# Side-chain replacements in a minibinder against an Actinomycetes protein

The starting design was a helical minibinder of 89 residues, and modelling could not place it reliably on its target, a virulence factor domain-containing protein from an Actinomycetes bacterium. All structures and binding effects described here were computed, with none measured.

Target sequence, possibly a single domain of the protein: MIRWRDIPAQVIARRGRDTARRLMPESFQEAIDAAAMVAGLTGSDEYAASFRTERRPCGEDLEAEAEAAYQRLLAEWTPEVLRAAVRSGGLREGGAG

Starting design: SPKEKRKKRRKKPLAFIDFLDEILFEVEEDKKKGKLKNKSKEEILEEIFERIPAFFKKNKYDFKEDPILLEIIIVLIKQFLKKVLKVLN

Backbone model:
């Protein structure tokens, strides 16, 4: 998965040369931009350095795995959660700004 | 428009991060399978760094017109290189 600080940006499931992808809705990408402004990370270096790639074991069906992760993130990251993360500068909870 | 500029910033870096992660995954898989035994670290890195300019050309990255994108790309490459070197050690 790719995220900016704690905000999800893209789900990726890989096995061998096979890949399934789900790009989070535009509201997540807008939240990332707003969070970067709140955090004062308006420079290109600081913005780029906050992207993270995380890996988890995934099952056999890459499309099903990507869809399941995408739906879980949508349910977890409600509009209220997104707005709170924007106010925190891209941190889910209790993060230092 | 500012909105279109923000979309371009997000879209290009995400695509490149995805591409770099694909390379890292392939390197990890090749190492597990013993396919890297007969290659030096330098040979592996040369092969990887030939793929990066090809990606930029195929996906029409233009650094003369977008120096901010270039700065972002450099940071992403530096992060990627650290990860690759960990795998190869």
């Amino acid at each position: 998965m790719i995220r900016w600080r704690d905000i999800p940006a893209q789900v990726i499931a890989r096995r061998g040369r096979d890949t399934a992808r789900r790009l989070m809705p535009e509201s997540f990408q807008e939240a990332i931009d707003a969070a970067a402004m709140v955090a004062g990370l308006t420079g290109s270096d600081e913005y780029a350095a906050s992207f993270r790639t995380e890996r988890r074991p995934c099952g056999e069906d890459l499309e099903a795995e990507a869809e399941a992760a995408y739906q879980r993130l949508l349910a977890e990251w409600t509009p209220e959660v997104l707005r709170a993360a924007v106010r925190s500068g891209g941190l889910r909870e209790g993060g230092a700004g | 428009s500012p909105k279109e500029k923000r979309k371009k910033r997000r879209k290009k870096p995400l695509a490149f991060i995805d591409f770099l992660d694909e390379i890292l995954f392939e390197v990890e898989e090749d190492k597990k399978k013993g396919k890297l035994k007969n290659k030096s670290k330098e040979e592996i890195l040369e092969e990887i760094f030939e793929r990066i300019p090809a990606f930029f050309k195929k996906n029409k990255y233009d650094f003369k017109e977008d120096p901010i994108l270039l700065e972002i790309i450099i940071v992403l490459i530096k992060q990627f290189l650290k990860k690759v070197l960990k795998v190869l050690n």

Each trial made replacements in the binder and was compared with the parent sequence, meaning the best design up to that point.

## Trial 1: aspartate 18 to tryptophan, leucine 76 to methionine

This pair ranked lower than the starting design. It exchanged an acid on the binder's first helix for a large aromatic ring and put a more flexible side chain on the third. Neither design had a dependable pose, so contacts could not explain the result.

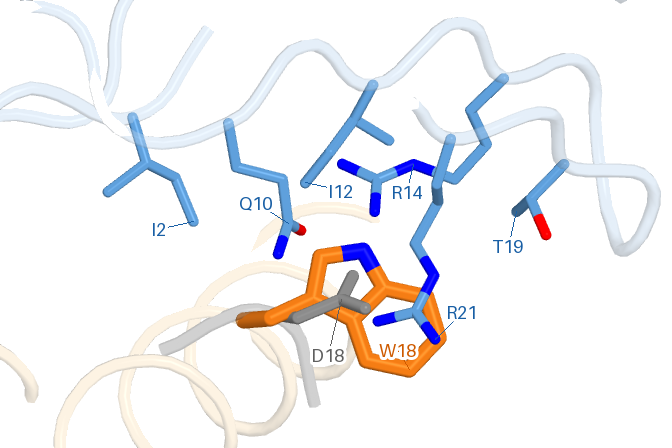
Aspartate 18 to tryptophan, with the old side chain gray, the new one orange, and target residues including Ile12, Arg14 and Arg21 blue. Only one of the repeated predictions is pictured each time, with dashes for its possible hydrogen bonds; some don't hold up in repeat predictions, and the text doesn't count them.

## Trial 2: glutamate 28 to asparagine

Predicted affinity fell with this replacement. Asparagine shortened the side chain and removed its negative charge, but the binder's placement remained too uncertain to identify a cause.

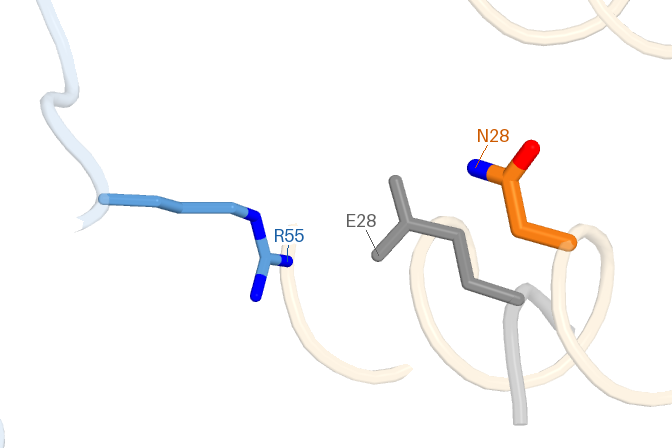
Glutamate 28 to asparagine, shown with target Arg55.

## Trial 3: leucine 14 to asparagine, glutamate 28 to glutamine

The variant ranked lower, leaving the starting design as the parent sequence. A hydrophobic side chain and an acid had both become neutral amides, again without a trustworthy pose to interpret.

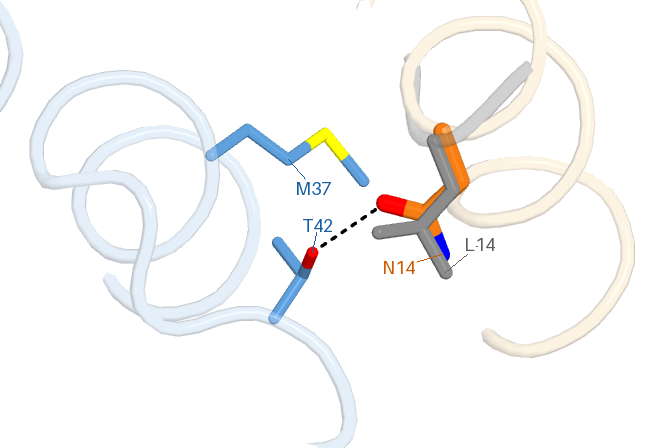
Leucine 14 to asparagine near target Met37 and Thr42, with the old binder laid onto the new pose.

## Trial 4: arginine 6 to methionine, phenylalanine 25 to serine

Predicted affinity rose, and both replacements were carried forward. The binder now adopted a well-defined pose with its first helix along the target. Its Met6 packed against target Asp33, Met37 and Tyr47, while its Ser25 lay against target Arg14 and hydrogen-bonded to the backbone of target Gly16.

Methionine plausibly suited a partly hydrophobic patch, and serine offered a small hydrogen-bonding group beside a loop. Because they arrived together, neither could be credited alone.

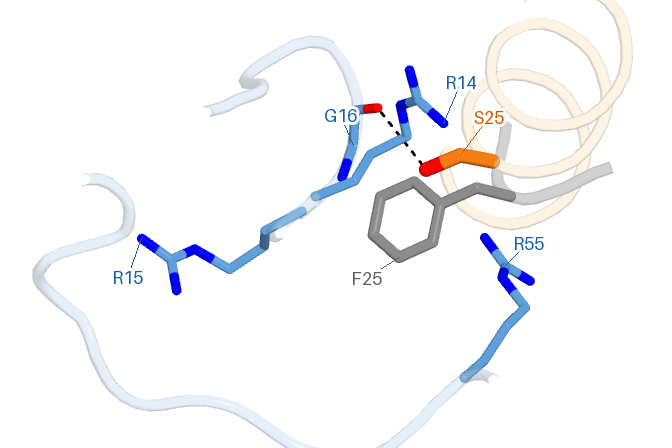
Phenylalanine 25 to serine, shown with target Arg14, Arg15, Gly16 and Arg55.

## Trial 5: glutamate 22 to glutamine, glutamate 71 to arginine

This combination ranked far lower. In the parent sequence, Glu22 had rested against target Arg14, and Glu71 had hydrogen-bonded to target Ser44. The variant could no longer be placed reliably. Disturbing both contacts may have unsettled the interface, though each replacement's share was unknown.

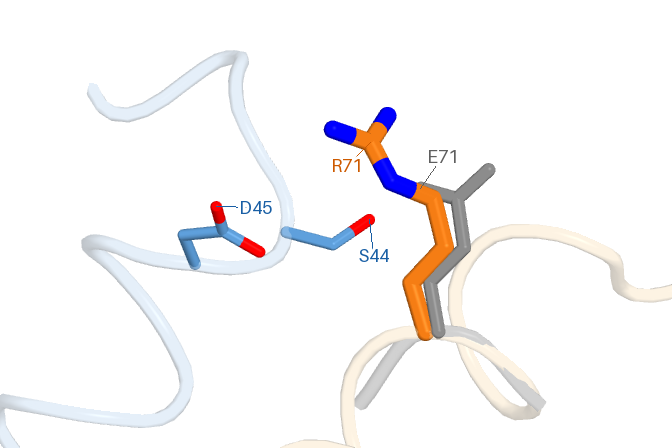
Glutamate 71 to arginine near target Ser44 and Asp45, with the variant laid onto the earlier design's pose.

## Trial 6: methionine 6 to arginine, glutamate 22 to lysine

Predicted affinity decreased. The pose became uncertain once the binder gave up Met6, which had touched target Asp33, Met37 and Tyr47, and Glu22, which had touched target Arg14. Restoring arginine may have spoiled hydrophobic packing, and lysine may have been repelled by target Arg14.

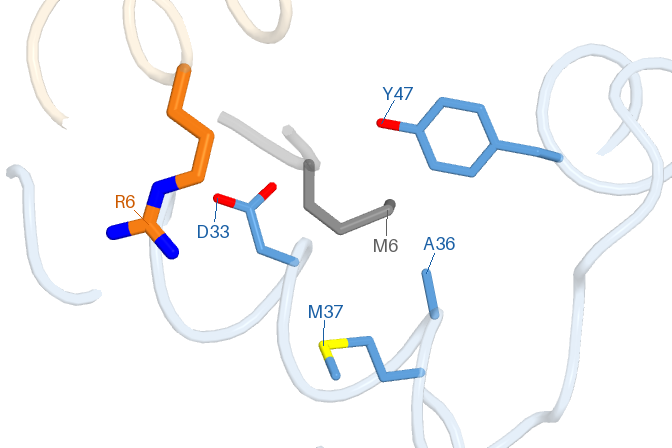
Methionine 6 to arginine near target Asp33, Met37 and Tyr47, with the variant laid onto the earlier design's pose.

## Trial 7: glutamate 26 to glutamine, glutamate 71 to threonine

Predicted affinity fell sharply. Binder Glu26 had lain against target Arg17, and binder Glu71 had supplied the hydrogen bond to target Ser44. The variant had no settled placement, perhaps because glutamine offered no charge to attract the arginine and threonine lacked glutamate's reach.

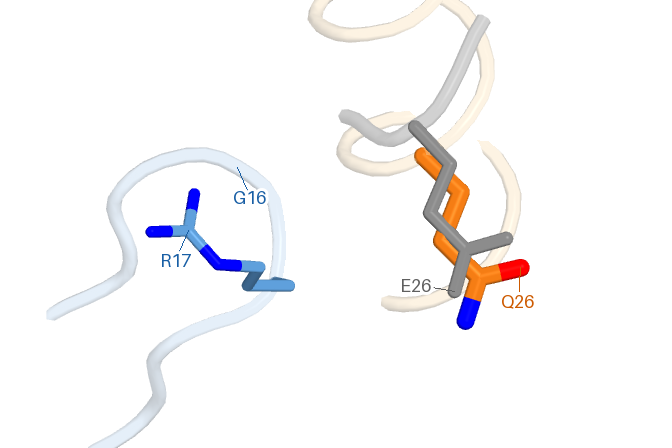
Glutamate 26 to glutamine, shown with target Gly16 and Arg17.

## Trial 8: proline 13 to alanine

This single replacement ranked far higher and entered the parent sequence. Binder Pro13 had only grazed target Phe51, whereas Ala13 packed against it. Elsewhere, binder Met6 traded target Tyr47 for Thr42, binder Ile68 reached target Gly43, and binder Glu71 and Ile72 lost contact with target Ser44.

Proline lacks the backbone hydrogen-bond donor that a helix normally uses, while alanine favors helices. A more regular first helix may therefore have seated the whole binder better.

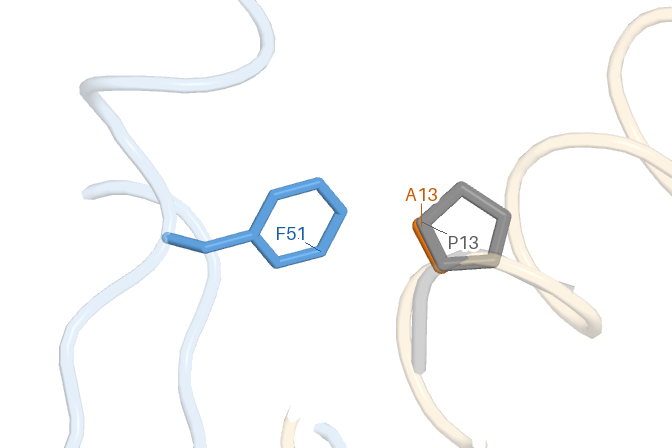
Proline 13 to alanine, shown with target Phe51.

## Trial 9: leucine 14 to phenylalanine, isoleucine 17 to glutamate

A large decrease in predicted affinity followed. Binder Phe14 kept leucine's contacts with target Ile2, Ala9 and Phe51 and added Arg3 and Ile32. Binder Ile17 had covered target Ile2 and Phe51; glutamate lost the latter and hydrogen-bonded to target Thr53 and the Arg52 backbone. Binder Val75 also left target Asp45.

The extra contacts brought no net benefit. A charge on this hydrophobic patch was probably costly, and the larger ring may have crowded it.

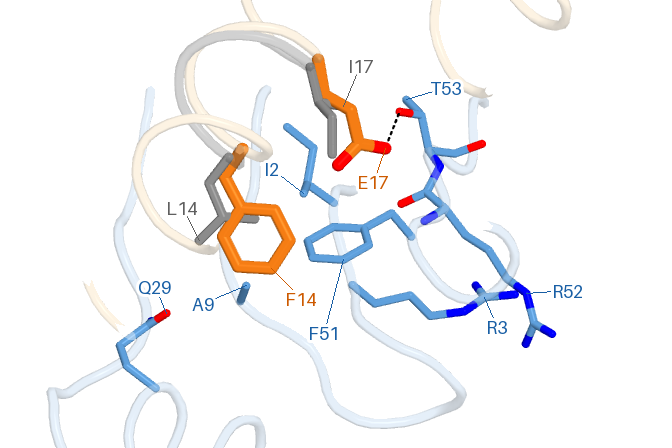
Leucine 14 to phenylalanine and isoleucine 17 to glutamate, shown with target residues including Ile2, Phe51 and Thr53.

## Trial 10: arginine 10 to tyrosine, isoleucine 68 to leucine

The pair ranked lower than the parent sequence. Binder Arg10 had formed a hydrogen bond to target Gln29 and a salt bridge with target Asp33. Tyrosine made neither, although it touched target Gln29, Ile32 and Phe51. Binder Leu68 lost isoleucine's contact with target Gly43, and binder Ala13 came away from target Phe51. Any of these losses could have contributed.

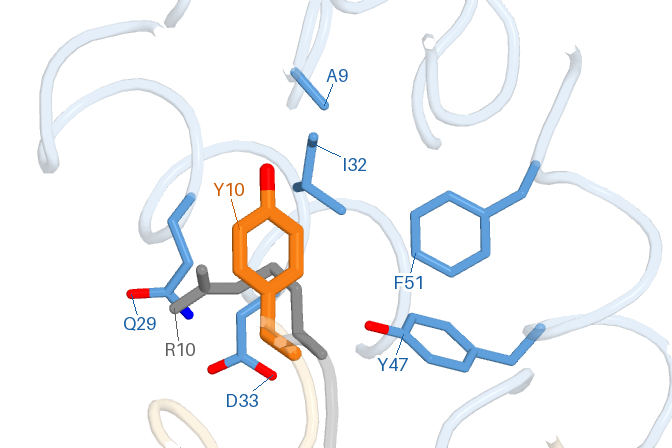
Arginine 10 to tyrosine, shown with target residues including Gln29, Asp33 and Phe51.

## Trial 11: alanine 13 to leucine, glutamate 28 to tryptophan

Predicted affinity fell steeply. Binder Leu13 still touched target Phe51, but Trp28 found no lasting partner where glutamate had paired with target Arg55. Target Arg17 also switched its salt bridge from binder Glu29 to Glu26. Losing the Arg55 pairing was a likely cost, possibly compounded by extra bulk at binder position 13.

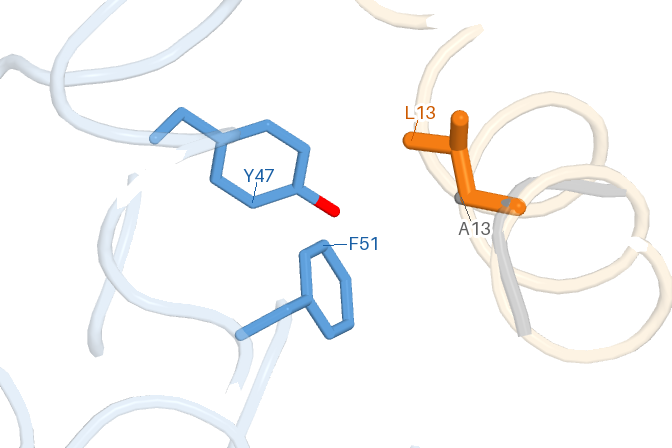
Alanine 13 to leucine, shown with target Tyr47 and Phe51.

## Trial 12: leucine 14 to phenylalanine, aspartate 21 to asparagine

This variant ranked far lower. Binder Asp21 had formed salt bridges with target Arg14 and Arg55, whereas asparagine made only a hydrogen bond to target Thr53. Binder Phe14 again added target Arg3 and Ile32, while binder Asp18, Glu22 and Val75 each lost packing.

Neutralizing an acid between two arginines offered a plausible explanation. However, phenylalanine had now accompanied two large falls and could have shared responsibility.

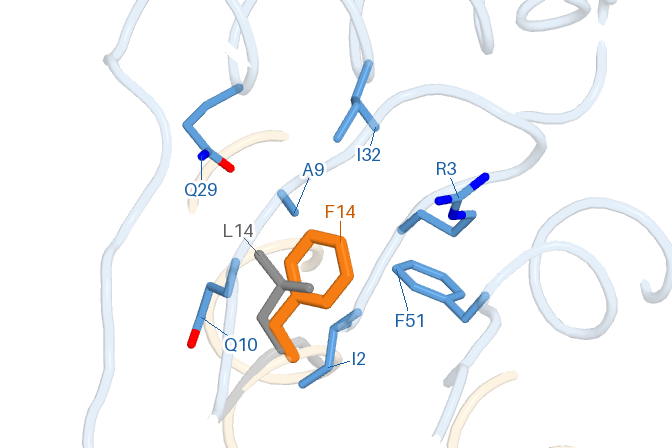
Leucine 14 to phenylalanine, shown with target residues including Ile2, Arg3, Ile32 and Phe51.

## Trial 13: arginine 10 to lysine

With lysine, predicted affinity decreased. The hydrogen bond to target Gln29, the salt bridge with target Asp33 and the surrounding packing all survived, so the contacts did not explain the difference. Arginine's broad, flat charged group may simply have fitted better.

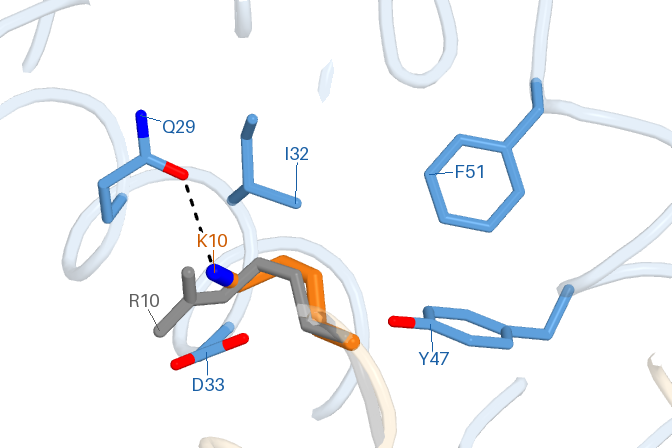
Arginine 10 to lysine, shown with target residues including Gln29, Ile32 and Asp33.

## Trial 14: glutamate 71 to arginine, isoleucine 74 to lysine

Predicted affinity increased, and both replacements joined the parent sequence. Binder Glu71 had sat close to the like charge of target Asp45, and arginine turned that encounter into a salt bridge. Binder Val75 gained target Ala49, while position 74 made no stable target contact before or after.

Charge pairing was the likelier cause, although it was not isolated. The same arginine had accompanied a large fall in trial 5, with a different partner replacement and Pro13 still in the binder, so any benefit probably depended on context.

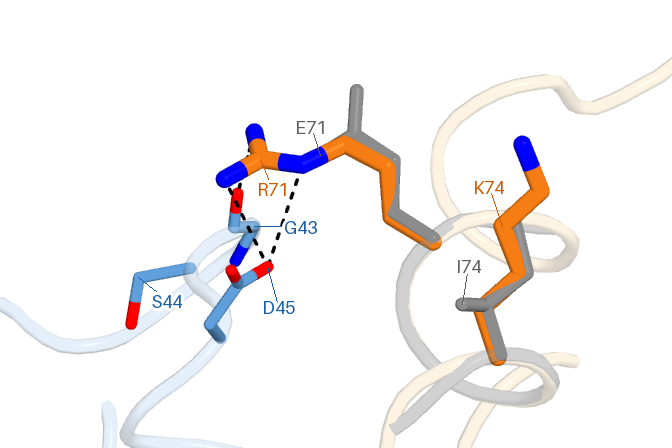
Glutamate 71 to arginine and isoleucine 74 to lysine, shown with target Gly43, Ser44 and Asp45.

## Trial 15: glutamate 22 to glutamine, lysine 32 to alanine

The ranking was essentially unchanged, and the parent sequence was kept. Binder Gln22 stayed against target Arg14 and added hydrogen bonds to it and to target Thr19, while binder Glu26 gained a salt bridge with target Arg17. Neither side chain at binder position 32 consistently touched the target. The new bonds may merely have offset the lost negative charge.

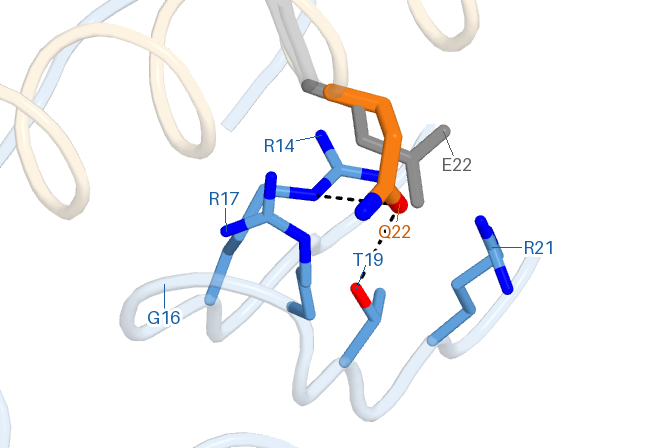
Glutamate 22 to glutamine, shown with target residues including Arg14, Arg17 and Thr19.

## Trial 16: leucine 14 to isoleucine, glutamate 22 to glutamine

Predicted affinity stayed about level, and neither replacement was adopted. Binder Ile14 retained target Ile2 and Phe51 but lost Ala9. Binder Gln22 still lay against target Arg14, and binder Glu26 again paired with target Arg17. The hydrophobic patch apparently tolerated a differently branched side chain of the same size.

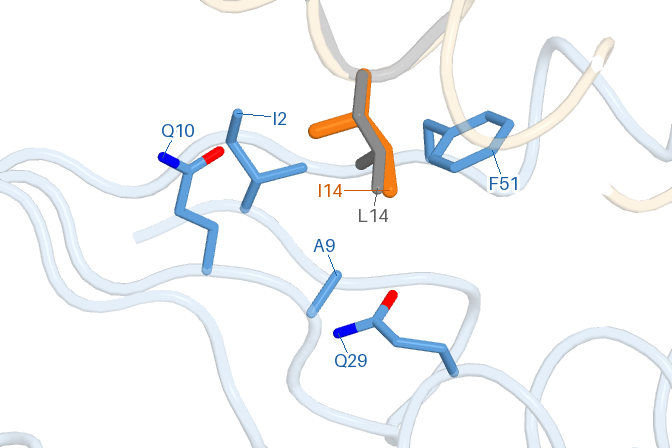
Leucine 14 to isoleucine, shown with target residues including Ile2, Ala9 and Phe51.

## The final design

The best design came from trial 14 and ranked far higher than the start, with a confidently predicted interface. It carried arginine 6 to methionine, proline 13 to alanine, phenylalanine 25 to serine, glutamate 71 to arginine and isoleucine 74 to lysine.

Final sequence: SPKEKMKKRRKKALAFIDFLDEILSEVEEDKKKGKLKNKSKEEILEEIFERIPAFFKKNKYDFKEDPILLRIIKVLIKQFLKKVLKVLN

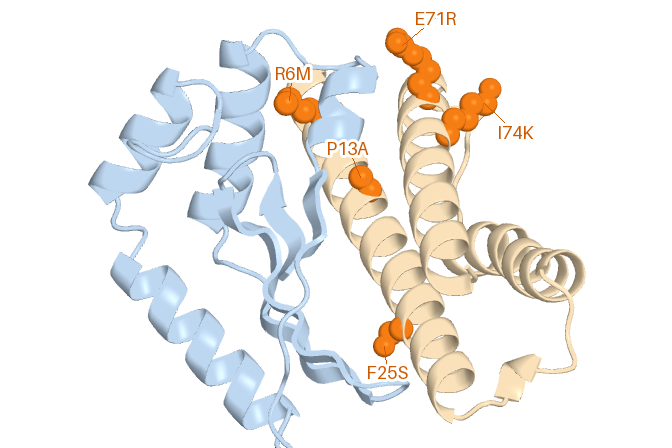
The final complex, with the target pale blue, the binder pale orange and side chains that differ from the start as orange spheres.

## What the predictions favored

The predictions favored a first helix with a compact hydrophobic center. Binder Ala13, Leu14 and Ile17 covered the target patch around Ile2 and Phe51, with isoleucine apparently acceptable at position 14. Nearer the helix's start, binder Met6 packed around target Met37, binder Lys7 paired with target Glu26, and binder Arg10, preferred over lysine, engaged target Gln29 and Asp33.

Farther along, acids matched the target's arginines. Binder Asp18, Asp21 and Glu28 paired among target Arg14, Arg21 and Arg55, binder Glu29 and Asp30 met target Arg17, and the binder's small Ser25 fitted beside target Gly16. On the third helix, binder Ile68, Ile72 and Val75 supplied packing, and Arg71 complemented target Asp45 in the final pose.

Proline at binder position 13 was the clearest thing to avoid. Paired replacements also argued, less decisively, against extra bulk at positions 13 and 14, an acid at 17, and removing the acids at 21 and 28.